The target is a DUF7768 domain-containing protein from Eubacteriales: MKNKVFAYVCAPFEKDGFPVRETQEYSQSLFRLGYLPICPNVMFAGFLSNTVPSQKQARQDMSLEVLRRCRILVVCGNNITEEMTQEILLAERLGIVTVTFDGLKEVSEYTGSKTPRG

The starting nanobody, numbered sequentially rather than by an antibody scheme, is: QVQLVESGGGLVQAGGSLRLSCGASGTISGNHRRGWYRQASGKQRELVASINALGITRYADSVKGRFTISRDNAKNTVYLQMNSLKPEDTAVYYCKAEILRDGINIQYWGQGTQVTVSS

Predicted starting complex, target first:
Amino acid sequence: MKNKVFAYVCAPFEKDGFPVRETQEYSQSLFRLGYLPICPNVMFAGFLSNTVPSQKQARQDMSLEVLRRCRILVVCGNNITEEMTQEILLAERLGIVTVTFDGLKEVSEYTGSKTPRG
Amino acid sequence: QVQLVESGGGLVQAGGSLRLSCGASGTISGNHRRGWYRQASGKQRELVASINALGITRYADSVKGRFTISRDNAKNTVYLQMNSLKPEDTAVYYCKAEILRDGINIQYWGQGTQVTVSS
């Protein structure tokens, strides 16, 4: 079986739990498309607060470190935040492939790429 | 699979303008970046301009402010508007498409179109 490609989930970060659920749905969709979804927003939301400045800064710094280890960045949703813009610009600078979720879904459905069943 | 066709090249006087077009045929799903490169006689091919799936553009320093890349996704076409042309812009211009397939970045190139800027 092929090793899965690390796909950074680039999505809005919001405090009220709604963005976490939406982000989780994108992550599940990427998994079904055969990618390894990496979603710092979901992981960090469980233990870091955006209302504490040092924790917000740490989350942002660690997210960028995670991005450096991914092969692609997938923009999820239509509302691109300033933080997402910084992630996208870093990806472009590092040669990390930047795609939209809709564009990636279209390719996988056309080619028939599928996640192996375990 | 994907074929890229450039058009719009030609001979123009310094200070003039040209608009290059690059149409794509075949399956271009997953096209995440389009670009224009150029190669002057005896030189290495260099990036002129690129545009990604989000519309983010990049330009070589030598063309900033004079050239504009744009794309029309409905027509699978990218354009390079070249204004204030200089003799040093003379080159063969190639378009490029980068397509992500199964996590692999596949690159396609056009055949090239000559741009000649006379003094």
């Amino acid at each position: 079986m092929k090793n899965k490609v690390f796909a950074y989930v680039c999505a809005p970060f919001e405090k009220d739990g709604f963005p976490v659920r939406e982000t989780q749905e994108y992550s599940q969709s990427l998994f079904r498309l055969g990618y390894l979804p990496i979603c710092p927003n979901v992981m960090f939301a469980g233990f870091l607060s955006n209302t504490v400045p040092s924790q917000k800064q740490a989350r942002q710094d660690m997210s960028l470190e995670v991005l450096r280890r991914c092969r692609i960045l997938v923009v999820c949703g239509n509302n691109i935040t300033e933080e997402m813009t910084q992630e996208i610009l870093l990806a472009e600078r590092l040669g990390i492939v930047t795609v939209t979720f809709d564009g990636l879904k279209e390719v996988s459905e056309y080619t028939g790429s599928k996640t192996p069943r375990g | 699979q994907v074929q890229l066709v450039e058009s719009g090249g030609g001979l123009v006087q310094a200070g003039g303008s040209l608009r290059l077009s690059c149409g794509a045929s075949g399956t271009i799903s997953g096209n995440h970046r389009r670009g224009w490169y150029r190669q002057a006689s005896g030189k290495q091919r260099e990036l002129v301009a690129s545009i990604n799936a989000l519309g983010i553009t990049r330009y070589a320093d030598s063309v900033k402010g004079r050239f504009t890349i744009s794309r029309d996704n409905a027509k699978n076409t990218v354009y390079l508007q070249m204004n204030s042309l200089k003799p040093e812009d003379t080159a063969v211009y190639y378009c490029k498409a980068e397509i992500l397939r199964d996590g692999i970045n596949i690159q396609y190139w056009g055949q090239g179109t000559q741009v000649t800027v006379s003094s």

All structures and binding effects here are computed estimates that experiments would have to confirm.

We take the starting nanobody as the reference and make G30S, L100Y and D102E. In CDR1, G30 brushes target G103. In CDR3, L100 rests on target strand residues I72 and V97, while D102 has no steady partner. Against the target, the variant is predicted to perform worse than the reference, which we therefore keep. It cannot be placed reliably on the target. Tyrosine may fit leucine's hydrophobic site poorly, but the three effects are inseparable here.

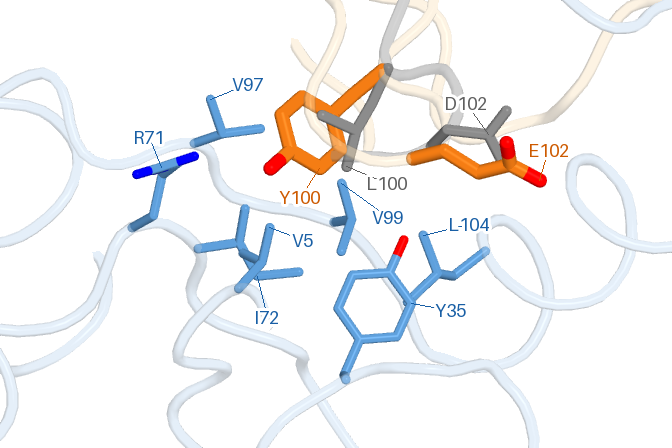
L100Y and D102E near target V5, Y35, I72 and V97, with old side chains gray, new ones orange and target residues blue. In every panel, a dashed line is a polar contact in that particular model; the text counts only contacts that most of the models share.

Next come N52R, L54R and G103V. In CDR2, N52 hydrogen-bonds to target E92, and L54 lies against target V75 and I88. The binder's own G103, in CDR3, grazes target V5, Y35 and R71. This binder is predicted to underperform the reference, and its position is uncertain. Although arginine could complement E92, two long, charged side chains may crowd this partly hydrophobic site.

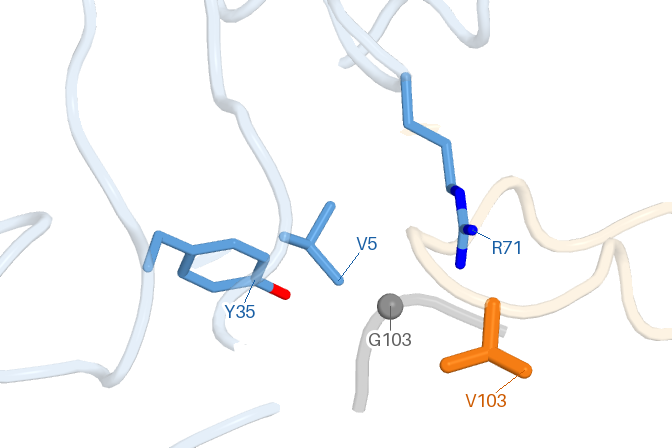
Binder G103V, overlaid on the reference pose, near target V5, Y35 and R71.

Now consider S29M, L100P and G103A. S29 lightly touches target helix residues E106 and V107, L100 covers target I72 and V97, and binder G103 lies by target Y35. Computed binding trails that of the reference, with no dependable pose. Proline may distort CDR3 while removing leucine's packing.

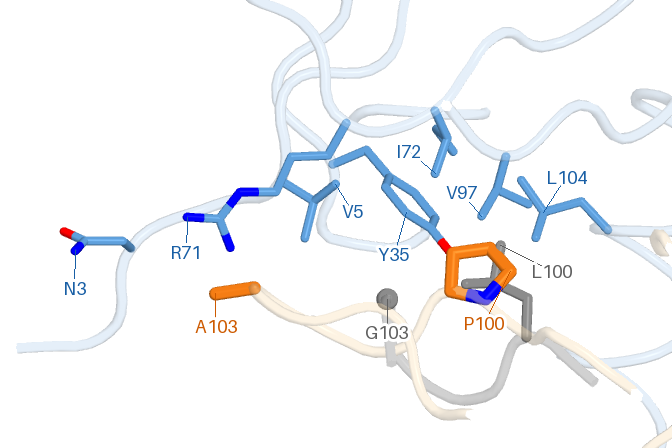
Binder L100P and G103A near target V5, Y35, I72 and V97.

This step combines R58N, R101Q and D102F. Only R58, which leans on target E92, has a steady contact. Of the reference and the variant, the better predicted binder is the reference. The new contacts are unresolved, though asparagine may be too short to replace R58.

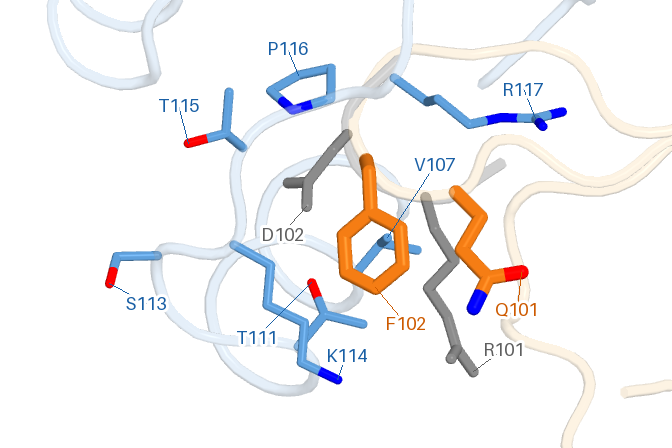
D102F and R101Q with target V107, T111 and S113 through R117.

L100Q alone changes the leucine lying over target I72 and V97. Predicted binding after the substitution is weaker, and no clear pose emerges. Glutamine is roughly leucine's size but polar, and burying an amide without hydrogen-bond partners is costly. The site probably prefers an aliphatic side chain on an undistorted loop, which also fits the tyrosine and proline variants.

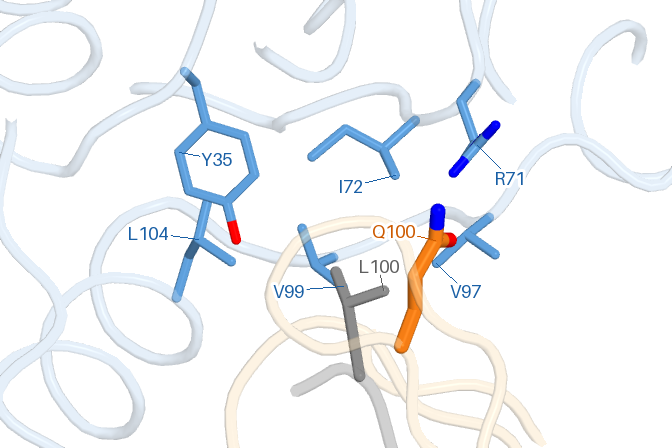
L100Q, overlaid on the reference pose, near target I72, V97, V99 and L104.

L54S replaces the leucine that meets V75 on a target strand and I88 on a target helix. The variant is expected to perform worse than the reference. Its placement is uncertain, but small, polar serine presumably leaves this hydrophobic patch poorly covered.

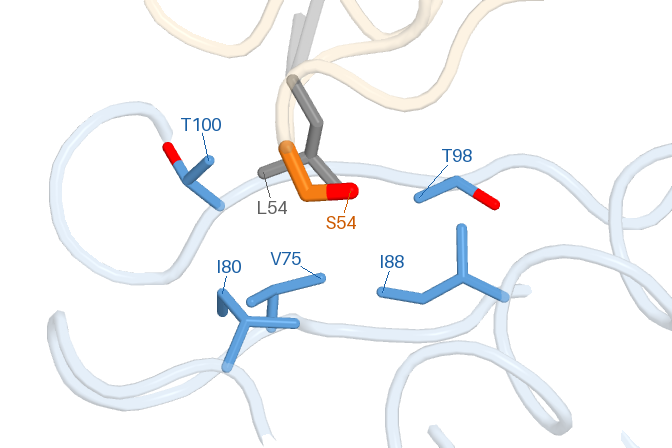
L54S near target V75, I80, I88, T98 and T100.

We turn to H32Y, R33F and I56Y. H32 sits against target V97 and V99, R33 forms a salt bridge with target E92, and I56 skims target I88 and L89. In the prediction, this binder underperforms the reference and lacks a reliable pose. Phenylalanine cannot keep the salt bridge, a plausible cause, although the added tyrosines may also matter.

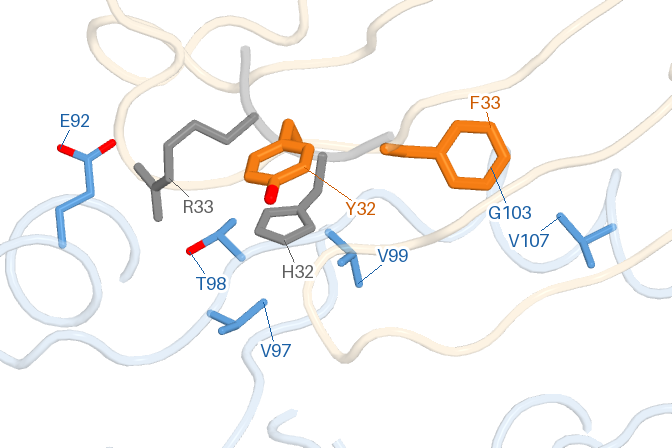
H32Y and R33F near target E92, V97, T98 and V99.

Take S29N, N52D and R101S together. S29 brushes target E106 and V107, N52 hydrogen-bonds to target E92, and R101 has no regular partner. Modelled binding falls behind that of the reference. Without trustworthy new contacts, we can only suspect repulsion between the new aspartate and target E92.

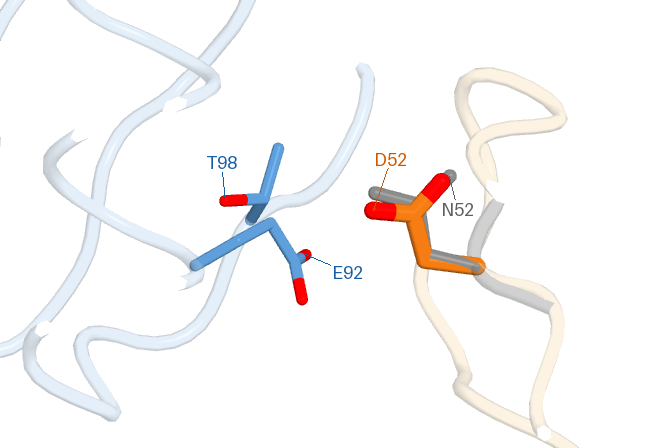
N52D, overlaid on the reference pose, near target E92 and T98.

R58N now appears alone, replacing the arginine that lies along target E92. Of the two designs, the reference is the better predicted binder. The variant's pose is unresolved, but this substitution is sufficient for a loss, perhaps because the acidic site favors arginine's reach and charge.

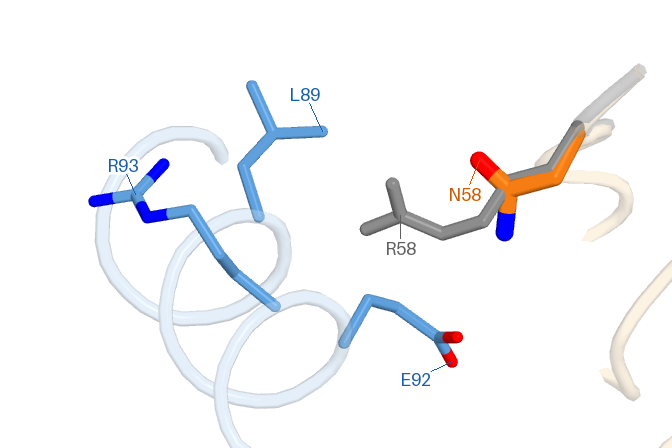
R58N, overlaid on the reference pose, near target L89, E92 and R93.

G30S is also taken alone, at the glycine that just reaches target G103. Computed binding is weaker, and the binder has no well-defined placement. A hydroxyl may be unwelcome in these largely nonpolar surroundings, but the contacts do not settle the reason.

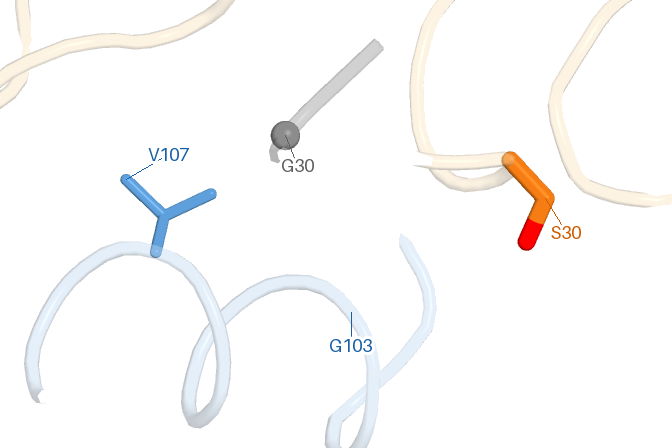
G30S, overlaid on the reference pose, near target G103 and V107.

S29F, N31T and H32Y all fall in CDR1. S29 grazes target E106 and V107, N31 has no steady contact, and H32 rests on target V97 and V99. The variant is predicted to perform worse than the reference, with no credible pose. Larger rings may crowd the loop, though H32Y's own effect is not isolated.

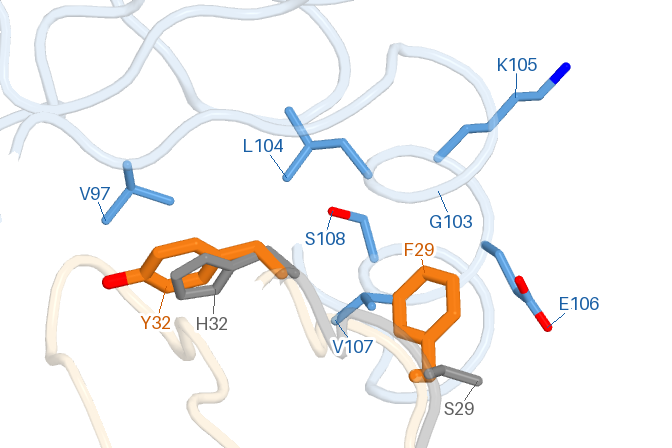
H32Y and S29F, overlaid on the reference pose, near target V97, G103, E106 and V107.

Next we make T27M, D102Q and G103Y. Neither T27 nor D102 consistently meets the target, and binder G103 only skims target V5, Y35 and R71. This binder is expected to underperform the reference. Its pose is uncertain, and the sparse original contacts offer no explanation.

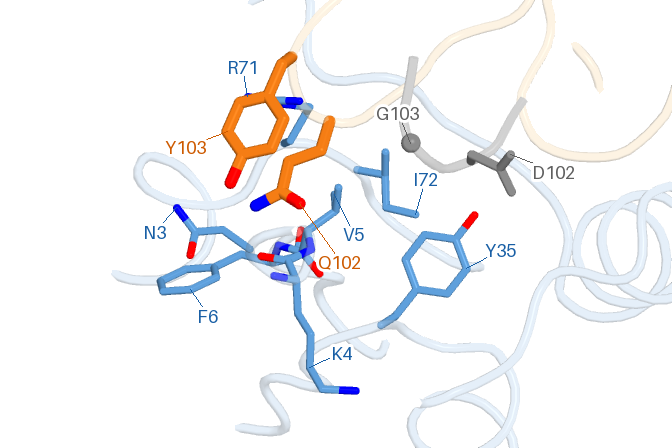
Binder G103Y and D102Q, overlaid on the reference pose, near target V5, Y35 and R71.

S29F alone replaces the serine at the edge of target E106 and V107. Predicted binding trails that of the reference. No new contacts can be assigned with confidence, but the ring may be too bulky here.

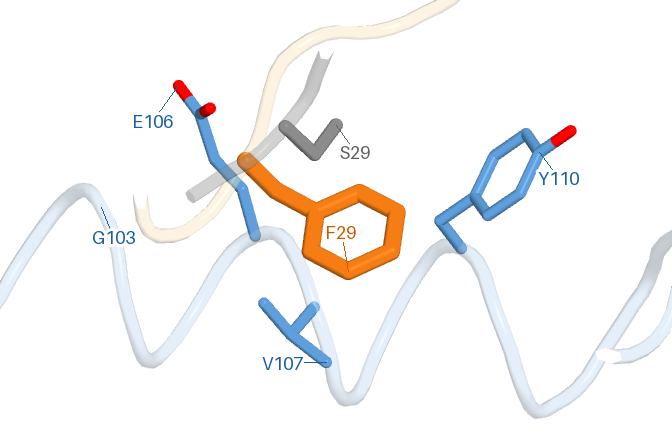
S29F near target G103, E106, V107 and Y110.

S29M puts a flexible side chain at the same spot, beside target E106 and V107. Between variant and reference, the prediction favors the reference, and the variant has no settled pose. Together with the phenylalanine and the less informative asparagine variant, this suggests that serine's small size or hydroxyl matters.

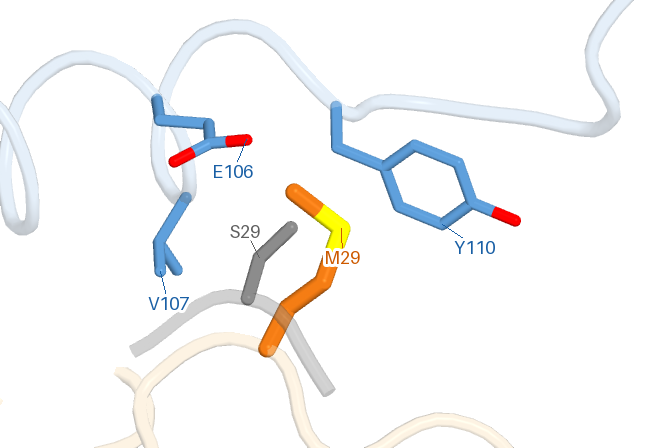
S29M near target E106, V107 and Y110.

Still working from the starting sequence, we make I28G, G30I and G103K. I28 has no steady partner, G30 brushes target G103, and binder G103 grazes target V5, Y35 and R71. Predicted binding after these substitutions is far stronger, and all three enter the new reference.

G28 lightly touches target V107, Y110 and T111. I30 nestles against target V99, G103, L104 and V107, while K103 lies against target V5, G34 and Y35. Isoleucine plausibly covers nonpolar surface that serine could not, lysine's long hydrocarbon stem suits valine and tyrosine, and glycine may let CDR1 adjust. The gain belongs to the set, since no member is tested alone.

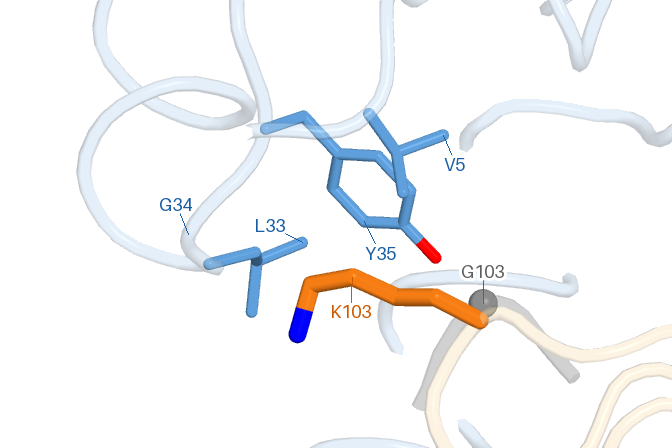
Binder G103K near target V5, L33, G34 and Y35.

R58L changes an arginine that, in this reference, only grazes target E92. The variant is predicted to perform worse than the reference, so R58 stays. Leucine makes no steady contact with the target. Like asparagine, it is shorter and uncharged, again suggesting a role for reach or positive charge.

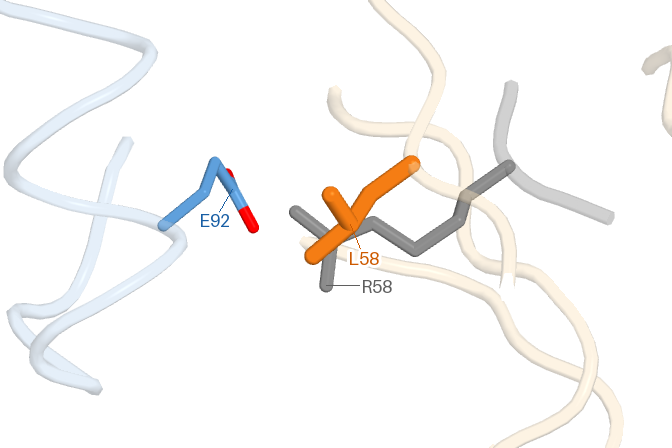
R58L near target E92.

L54V shortens the leucine that now rests on target V75, I88 and T100. The binder with L54V is predicted to outbind the reference and replaces it. Valine keeps target V75 and I88, and exchanges T100 for loop residue I80.

The pose also shifts. Binder S29 gains a hydrogen bond to the backbone of target G103, and binder N31 settles against target V99 and G103. Meanwhile, I30 loses its packing with target L104 and V107, as does K103 with target G34. Valine stays hydrophobic, unlike serine or arginine, and its compact shape may let the whole binder seat better.

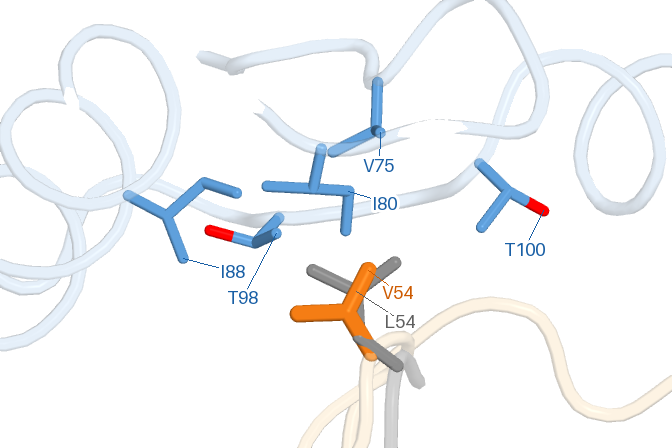
L54V near target V75, I80, I88, T98 and T100.

The best design overall carries I28G, G30I, L54V and G103K. It is predicted to bind far better than the start, with moderate confidence in its modelled interface. Its sequence is: QVQLVESGGGLVQAGGSLRLSCGASGTGSINHRRGWYRQASGKQRELVASINAVGITRYADSVKGRFTISRDNAKNTVYLQMNSLKPEDTAVYYCKAEILRDKINIQYWGQGTQVTVSS

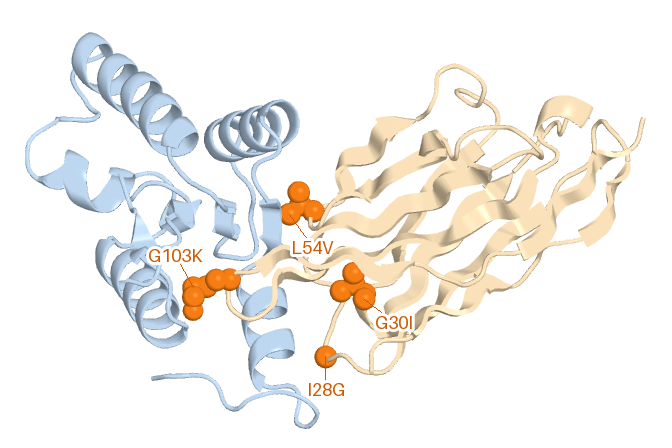
The final complex, with the target pale blue, the binder pale orange and side chains that differ from the start as orange spheres.

What does this target want from a binder? The predictions favor aliphatic side chains on its hydrophobic patches: a compact V54 against target V75, I80 and I88, and L100 against target I72, V97, V99 and L104. Binder N31, H32, A53, I56, I99, R101 and N105 extend the packing, and H32 hydrogen-bonds to the backbone of target T98. Around target E92, they favor positive charge and hydrogen-bond donors, supplied by R33, N52 and R58.

The predictions also favor a small hydrogen-bonding serine at binder position 29, and G28, I30 and K103 as a set, with K103 resting on target V5 and Y35 and making a backbone hydrogen bond to Y35. They disfavor polar replacements at binder positions 54 and 100, bulky ones at 29, serine at 30, and shorter, neutral ones at 58. Changes at 32, 33 and 52 also look risky, although that evidence comes only from combined substitutions.